# Design review of a minibinder against D-aminoacyl-tRNA deacylase

The starting design was a 91-residue minibinder that sat against D-aminoacyl-tRNA deacylase, from the Terrabacteria group, mainly through its first helix and third strand. All structures and outcomes here were computed rather than measured, with each effect judged by comparing how the predicted interfaces scored.

Target sequence: MLQKVSDGSVDVIDELTGERDPTFEPQRIGVGYVLLVGVEDSDGAKQIAWLAHKISNLRVFEDDNGKMNRSIHDVNGSILSISQFTLYADVRKGNRPSFVKAGSPDHADKVWRQFNETLRAEGLAVKEGRFGAHMRVNLTNDGPVTIIFDTDELGV

Starting design: GRPRRVLLEVESPKGYRLVWLASLRDFLRALLAISERANGLPPLRITFYRVPPRAEPRVRRYMAAAAREPGVSVADDHAGFLRLLDELLAR

A model of the two together, with the target as the first chain:
Amino acid sequence: MLQKVSDGSVDVIDELTGERDPTFEPQRIGVGYVLLVGVEDSDGAKQIAWLAHKISNLRVFEDDNGKMNRSIHDVNGSILSISQFTLYADVRKGNRPSFVKAGSPDHADKVWRQFNETLRAEGLAVKEGRFGAHMRVNLTNDGPVTIIFDTDELGV
Amino acid sequence: GRPRRVLLEVESPKGYRLVWLASLRDFLRALLAISERANGLPPLRITFYRVPPRAEPRVRRYMAAAAREPGVSVADDHAGFLRLLDELLAR
Repeated sequence: MLQKVSDGSVDVIDELTGERDPTFEPQRIGVGYVLLVGVEDSDGAKQIAWLAHKISNLRVFEDDNGKMNRSIHDVNGSILSISQFTLYADVRKGNRPSFVKAGSPDHADKVWRQFNETLRAEGLAVKEGRFGAHMRVNLTNDGPVTIIFDTDELGV
Repeated sequence: GRPRRVLLEVESPKGYRLVWLASLRDFLRALLAISERANGLPPLRITFYRVPPRAEPRVRRYMAAAAREPGVSVADDHAGFLRLLDELLAR
């Protein structure tokens, strides 16, 4: 899921103390996208490349005439990438047994990191949350634009 | 398995707040609904975080206290969230 923002931030909560985890420096962006990235076991290099290219070229920023003709590159925007992982693929895709198709944490972490690197290879500034952490996210949605990219539904 | 929850808070520019402890699926649906209904309106402030099952009692106590504050509404389900979102946007 992509959320267009005027600002966004993430920090990590230490579950043992309830306070901010001092080992994670809070990450902040201005204008750009906050991404909630879900990874299934079937996701790999093809899905990563397709999604990164779509996000890089997406035109959802206004030009001087108020039309959505500009990409994130045109506004020098940044990405805050947040891994959203679930044990149940069927939470999003209908009724599947969790033991058969539950996402592997190691696979989800690897694909998410590779996705972020692919975005950087497209020339985008990418800031990351911490995979699997208790994260607190704050954002200001701007001209609200929310887009779901589902590679399975799009036949990729 | 145990469902994972997300605490979602939406604040209008006037400071009205809507709070919901949602399933992951309902949280994603809520972000879509916010985008659709708030289109062309002043920006909303959105705060969210994952709530592990062991923390749910503490979060529900927070929500109960928040519900007593002026201008704060608490949703219990998706339909209630949509109704309260419309009220928040109309103010």

Binder strand 3 paired with a target strand, with Leu44, Ile46 and Phe48 making backbone hydrogen bonds to target Asn141, Leu139 and Val137, respectively. Along binder helix 1, Leu24, Phe27, Leu28, Leu31 and Leu32 covered a surface formed by target Met1, Leu36, Thr86, Thr146 and Ile148. In helix 2, binder Arg54 formed a salt bridge with target Glu15. The template, meaning the best design at any given point, was initially this one, and all mutations refer to the binder.

Trial 1. The pair p.Leu32Arg and p.Tyr49Arg was inferior to the template by the score. Binder Leu32 in helix 1 had rested on target Thr146 and Ile148, and Tyr49 in strand 3 on target Arg136. The variant could not be placed on the target with confidence. Burying a charge at 32 and setting like charges together at 49 were both plausible costs, but the trial did not separate them.

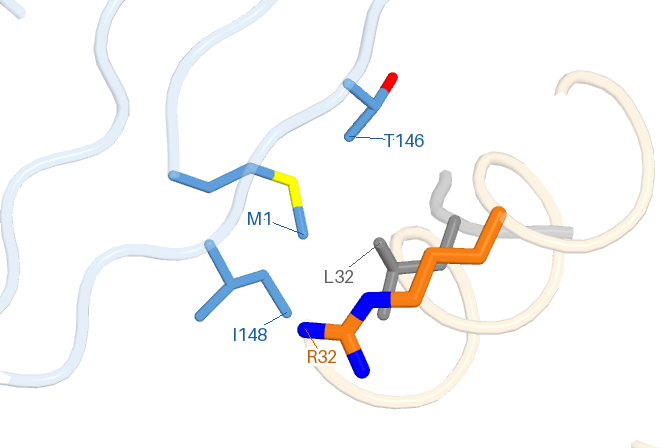
The p.Leu32Arg site, overlaid on the template's pose, with the old side chain gray, the new one orange and target Met1, Thr146 and Ile148 blue. Throughout, dashed lines are the polar contacts of just the one model drawn; only those that persist from model to model count as bonds in the text.

Trial 2. On its own, p.Tyr49Glu was predicted to be harmful. Glutamate could in principle have paired with target Arg136, against which the tyrosine had lain, yet no reliable binding arrangement emerged. This suggested that the broad aromatic ring offered packing that an opposite charge could not replace.

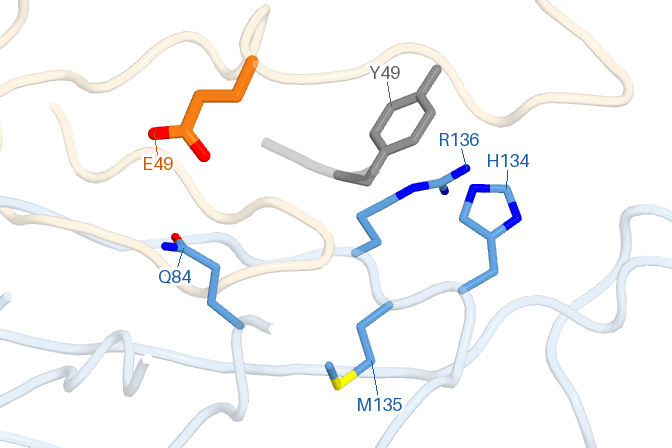
The p.Tyr49Glu site, overlaid on the template's pose, with target Gln84, His134, Met135 and Arg136.

Trial 3. Combining p.Ile46Phe with p.Tyr49Val gave a poorer predicted binder. Binder Ile46 had met target Leu139 through both backbone and side chain, and the variant's placement was uncertain. Phenylalanine may have crowded the paired strands, or valine may have been too short to cover target Arg136 as tyrosine had.

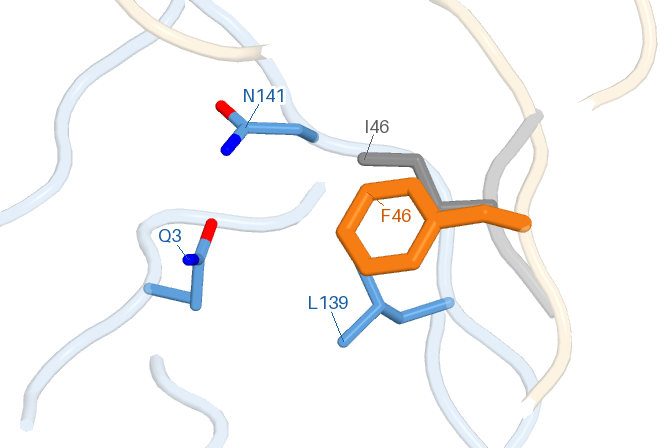
The p.Ile46Phe site with target Gln3, Leu139 and Asn141.

Trial 4. For p.Ser35Met, in helix 1, the predicted effect was negative. The serine had nestled against target Pro144 and Thr146 and hydrogen-bonded to their backbone, whereas the variant had no dependable pose. Methionine is longer and has no hydroxyl, so it probably suited this close polar contact poorly.

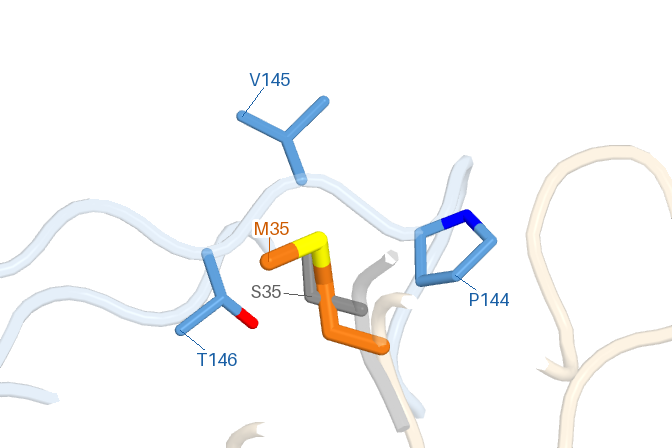
The p.Ser35Met site with target Pro144, Val145 and Thr146.

Trial 5. A variant carrying p.Leu28Trp and p.Arg45Ser was inferior by the score. Binder Leu28 had touched target Met1, while binder Arg45 had formed a salt bridge with target Asp7 and hydrogen bonds with Asn138 and Thr140. The new complex was too uncertain to interpret. The bulk of tryptophan on the helix, the loss of arginine's reach and charge on the strand, or both could have been responsible.

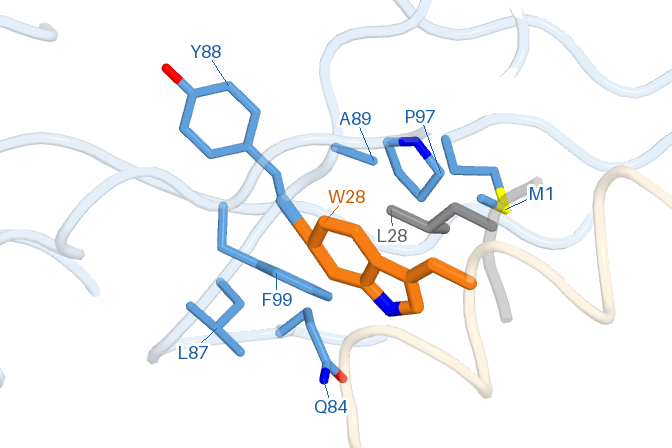
The p.Leu28Trp site with target residues including Met1, Gln84, Leu87 and Phe99.

Trial 6. The single mutation p.Ile46Arg made a poorer predicted binder. Isoleucine had supplied a nonpolar partner for target Leu139 in the middle of the strand pairing, and with arginine the binder found no convincing position. A long, charged side chain was presumably hard to accommodate there.

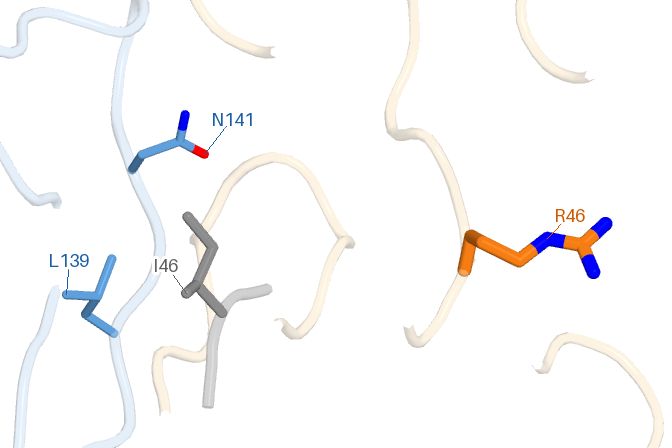
The p.Ile46Arg site, overlaid on the template's pose, with target Leu139 and Asn141.

Trial 7. Introducing p.Ser35Arg was predicted to be harmful. Arginine can donate hydrogen bonds, but no trustworthy pose showed it taking over those of serine to target Pro144 and Thr146. Together with the methionine result, this implied that there was little room for a long side chain, whatever its polarity.

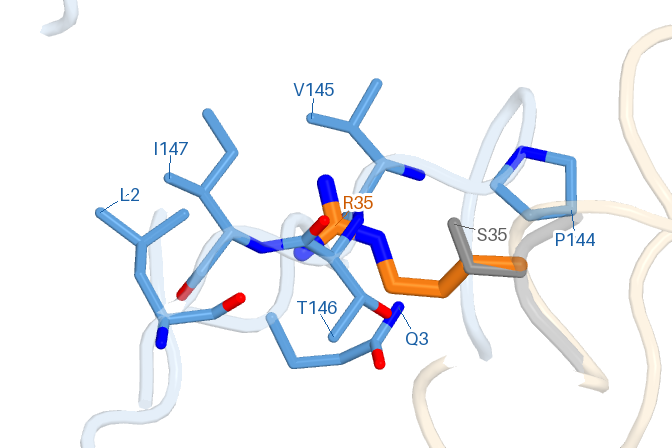
The p.Ser35Arg site, overlaid on the template's pose, with target residues including Gln3, Pro144, Val145 and Thr146.

Trial 8. Together, p.Leu24Phe and p.Leu31Met gave a far better predicted binder. In helix 1, Leu24 had lain against target Thr86, whereas Phe24 reached target Leu87 and Asp90. Binder Met31 kept the leucine's contact with target Met1 and extended to Gln3, and binder Ala38 came to rest on target Pro144. A larger ring and a longer, flexible side chain may have seated the helix more fully, though neither could be credited alone. Both mutations were carried forward in the template.

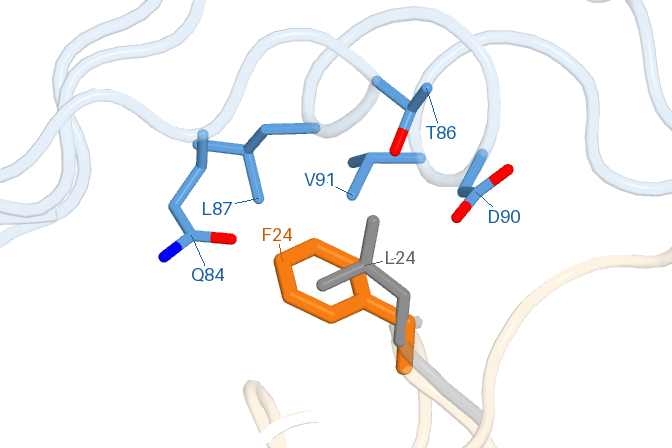
The p.Leu24Phe site with target Gln84, Thr86, Leu87, Asp90 and Val91.

Trial 9. The loop mutation p.Pro52Lys had a strongly negative predicted effect. Proline had leaned on target Glu15, but lysine only grazed target Glu153, and the binder shifted. Binder Arg50 lost its hydrogen bond to target Thr86, and binder Arg54 its salt bridge to Glu15. The rigid proline may have held the loop in a shape that positioned both arginines.

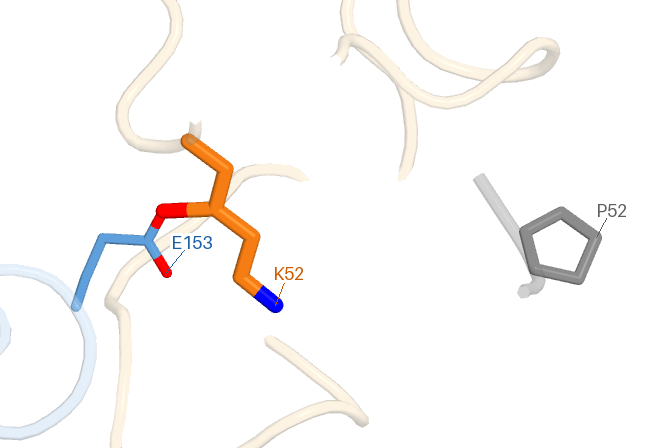
The p.Pro52Lys site with target Glu153, the template overlaid on the variant's pose.

Trial 10. With p.Ile46Leu and p.Arg58Met, the design was markedly inferior by the score. Leu46 retained the backbone bonding and packing with target Leu139. In helix 2, Arg58 had hydrogen-bonded to the backbone of target Leu16 and lain along Leu16 and Thr17, while methionine made no lasting contact. That visible loss was not necessarily the cause, since leucine also favors strands less than the beta-branched isoleucine does.

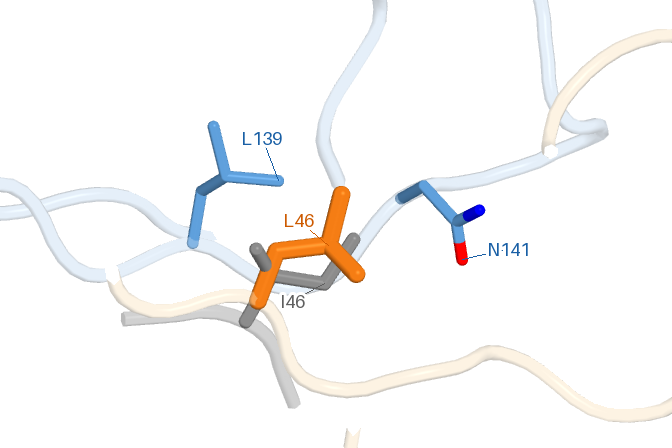
The p.Ile46Leu site with target Leu139 and Asn141.

Trial 11. Pairing p.Met31Gly with p.Arg50Gln was predicted to be very harmful. Glycine gave up the packing against target Met1 and Gln3 and merely brushed Thr146. In strand 3, Gln50 kept the arginine's hydrogen bond to target Gln84 but not that to Thr86. Binder Arg54 and Arg58 also lost their packing against target Leu16 and Thr17, respectively. A gap beneath a more flexible helix was a plausible cause, although the shorter side chain at 50 could have contributed.

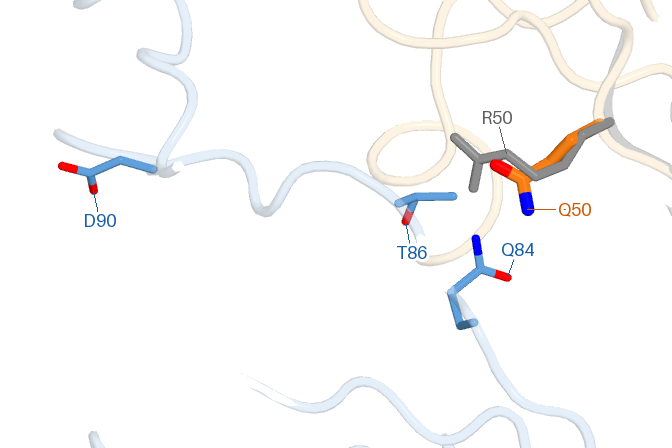
The p.Arg50Gln site with target Gln84, Thr86 and Asp90.

Trial 12. The variant with p.Leu28Ile was superior by the score. Leucine had packed against target Met1 and Ile148 from helix 1, and isoleucine touched them only lightly, so the contacts did not explain the gain. Ile28 joined Phe24 and Met31 in the template.

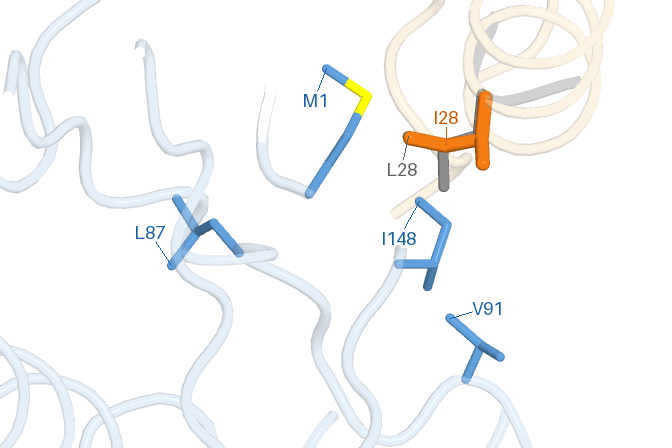
The p.Leu28Ile site with target Met1, Leu87, Val91 and Ile148.

Trial 13. The combination of p.Leu32Val and p.Arg58Pro was predicted to be harmless, with no clear gain. Val32 stayed against target Ile148 but lost Thr146. Pro58 scarcely reached target Leu16, giving up the arginine's hydrogen bond and its contact with Thr17. Unless the mutations offset each other, these contacts were dispensable, which cast suspicion on p.Ile46Leu in trial 10. The template was left as it was.

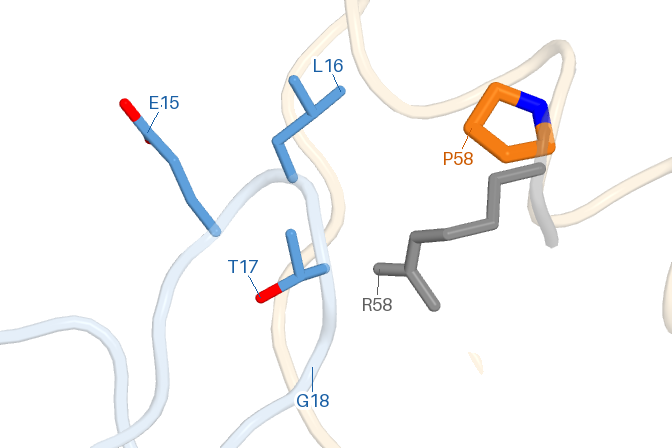
The p.Arg58Pro site with target Glu15, Leu16, Thr17 and Gly18.

Trial 14. Making p.Phe24Leu alongside p.Arg58Trp produced a much poorer predicted binder. In this template, Phe24 had rested on target Gln84 and Arg58 on target Leu16 and Thr17, but the variant could not be reliably positioned. The tolerance of proline at 58 pointed toward the missing phenylalanine ring, although a bulky tryptophan could have done harm of its own.

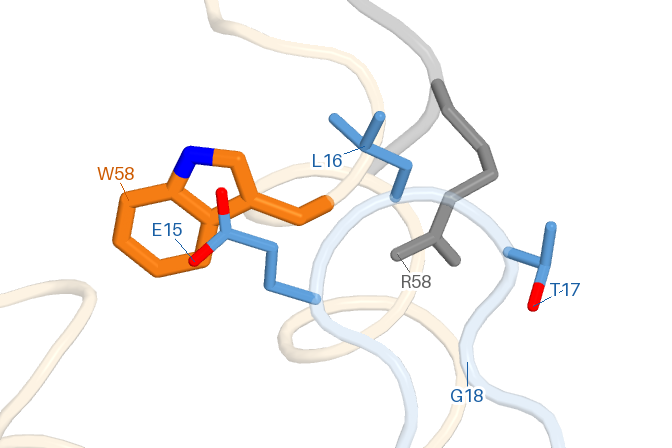
The p.Arg58Trp site, overlaid on the template's pose, with target Glu15, Leu16, Thr17 and Gly18.

Trial 15. For the loop mutation p.Arg4Thr, the predicted effect was about neutral. The arginine's salt bridge to target Glu15 disappeared, and threonine formed no consistent contact. Elsewhere, binder Phe24 gained packing with target Leu87, binder Arg50 with target Thr86, and binder Arg58 a hydrogen bond to the Glu15 backbone. The salt bridge therefore seemed either minor or replaceable. The mutation was not carried forward.

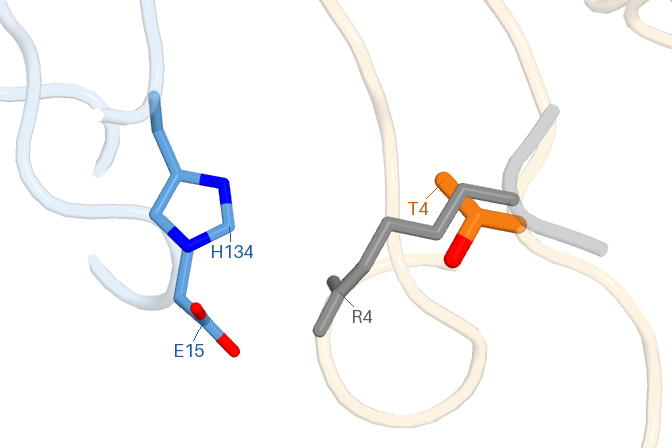
The p.Arg4Thr site with target Glu15 and His134.

The best design overall was that of trial 12, carrying p.Leu24Phe, p.Leu28Ile and p.Leu31Met. It was a far better predicted binder than the starting design, and its interface was modelled with confidence.

Final design: GRPRRVLLEVESPKGYRLVWLASFRDFIRAMLAISERANGLPPLRITFYRVPPRAEPRVRRYMAAAAREPGVSVADDHAGFLRLLDELLAR

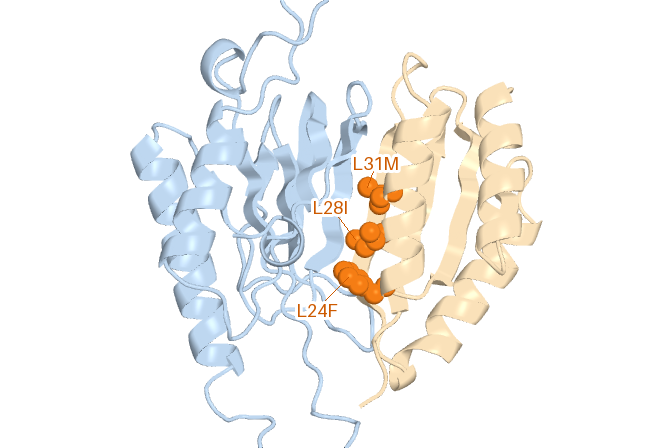
The final complex, with the target pale blue, the binder pale orange and the side chains from p.Leu24Phe, p.Leu28Ile and p.Leu31Met as orange spheres.

The predictions favored a binder strand paired with target Val137 to Asn141. On it, they preferred isoleucine at 46 against target Leu139 and tyrosine at 49 over target Arg136, and a charged replacement was unfavorable at either position. Even leucine at 46 was suspect. Binder Arg45 and Arg50 offered long polar side chains toward target Asp7 and Gln84 but were changed only in paired mutations. Binder Phe27 and Phe48, both against target Leu36, went untested.

On helix 1, the favored combination was an aromatic Phe24 near target Gln84 and Leu87, a flexible nonpolar Met31 over target Met1 and Gln3, and isoleucine at 28. Position 32 appeared to accept leucine or valine against target Ile148, while position 35 favored a small hydrogen-bonding serine over longer side chains. The predictions also favored keeping binder Pro52 beside target Glu15 and, less certainly, avoiding tryptophan at 28, glycine at 31 and arginine at 32. The contacts of binder Arg4 and Arg58 looked the easiest to give up, though methionine and tryptophan at 58 each appeared in a much poorer predicted binder.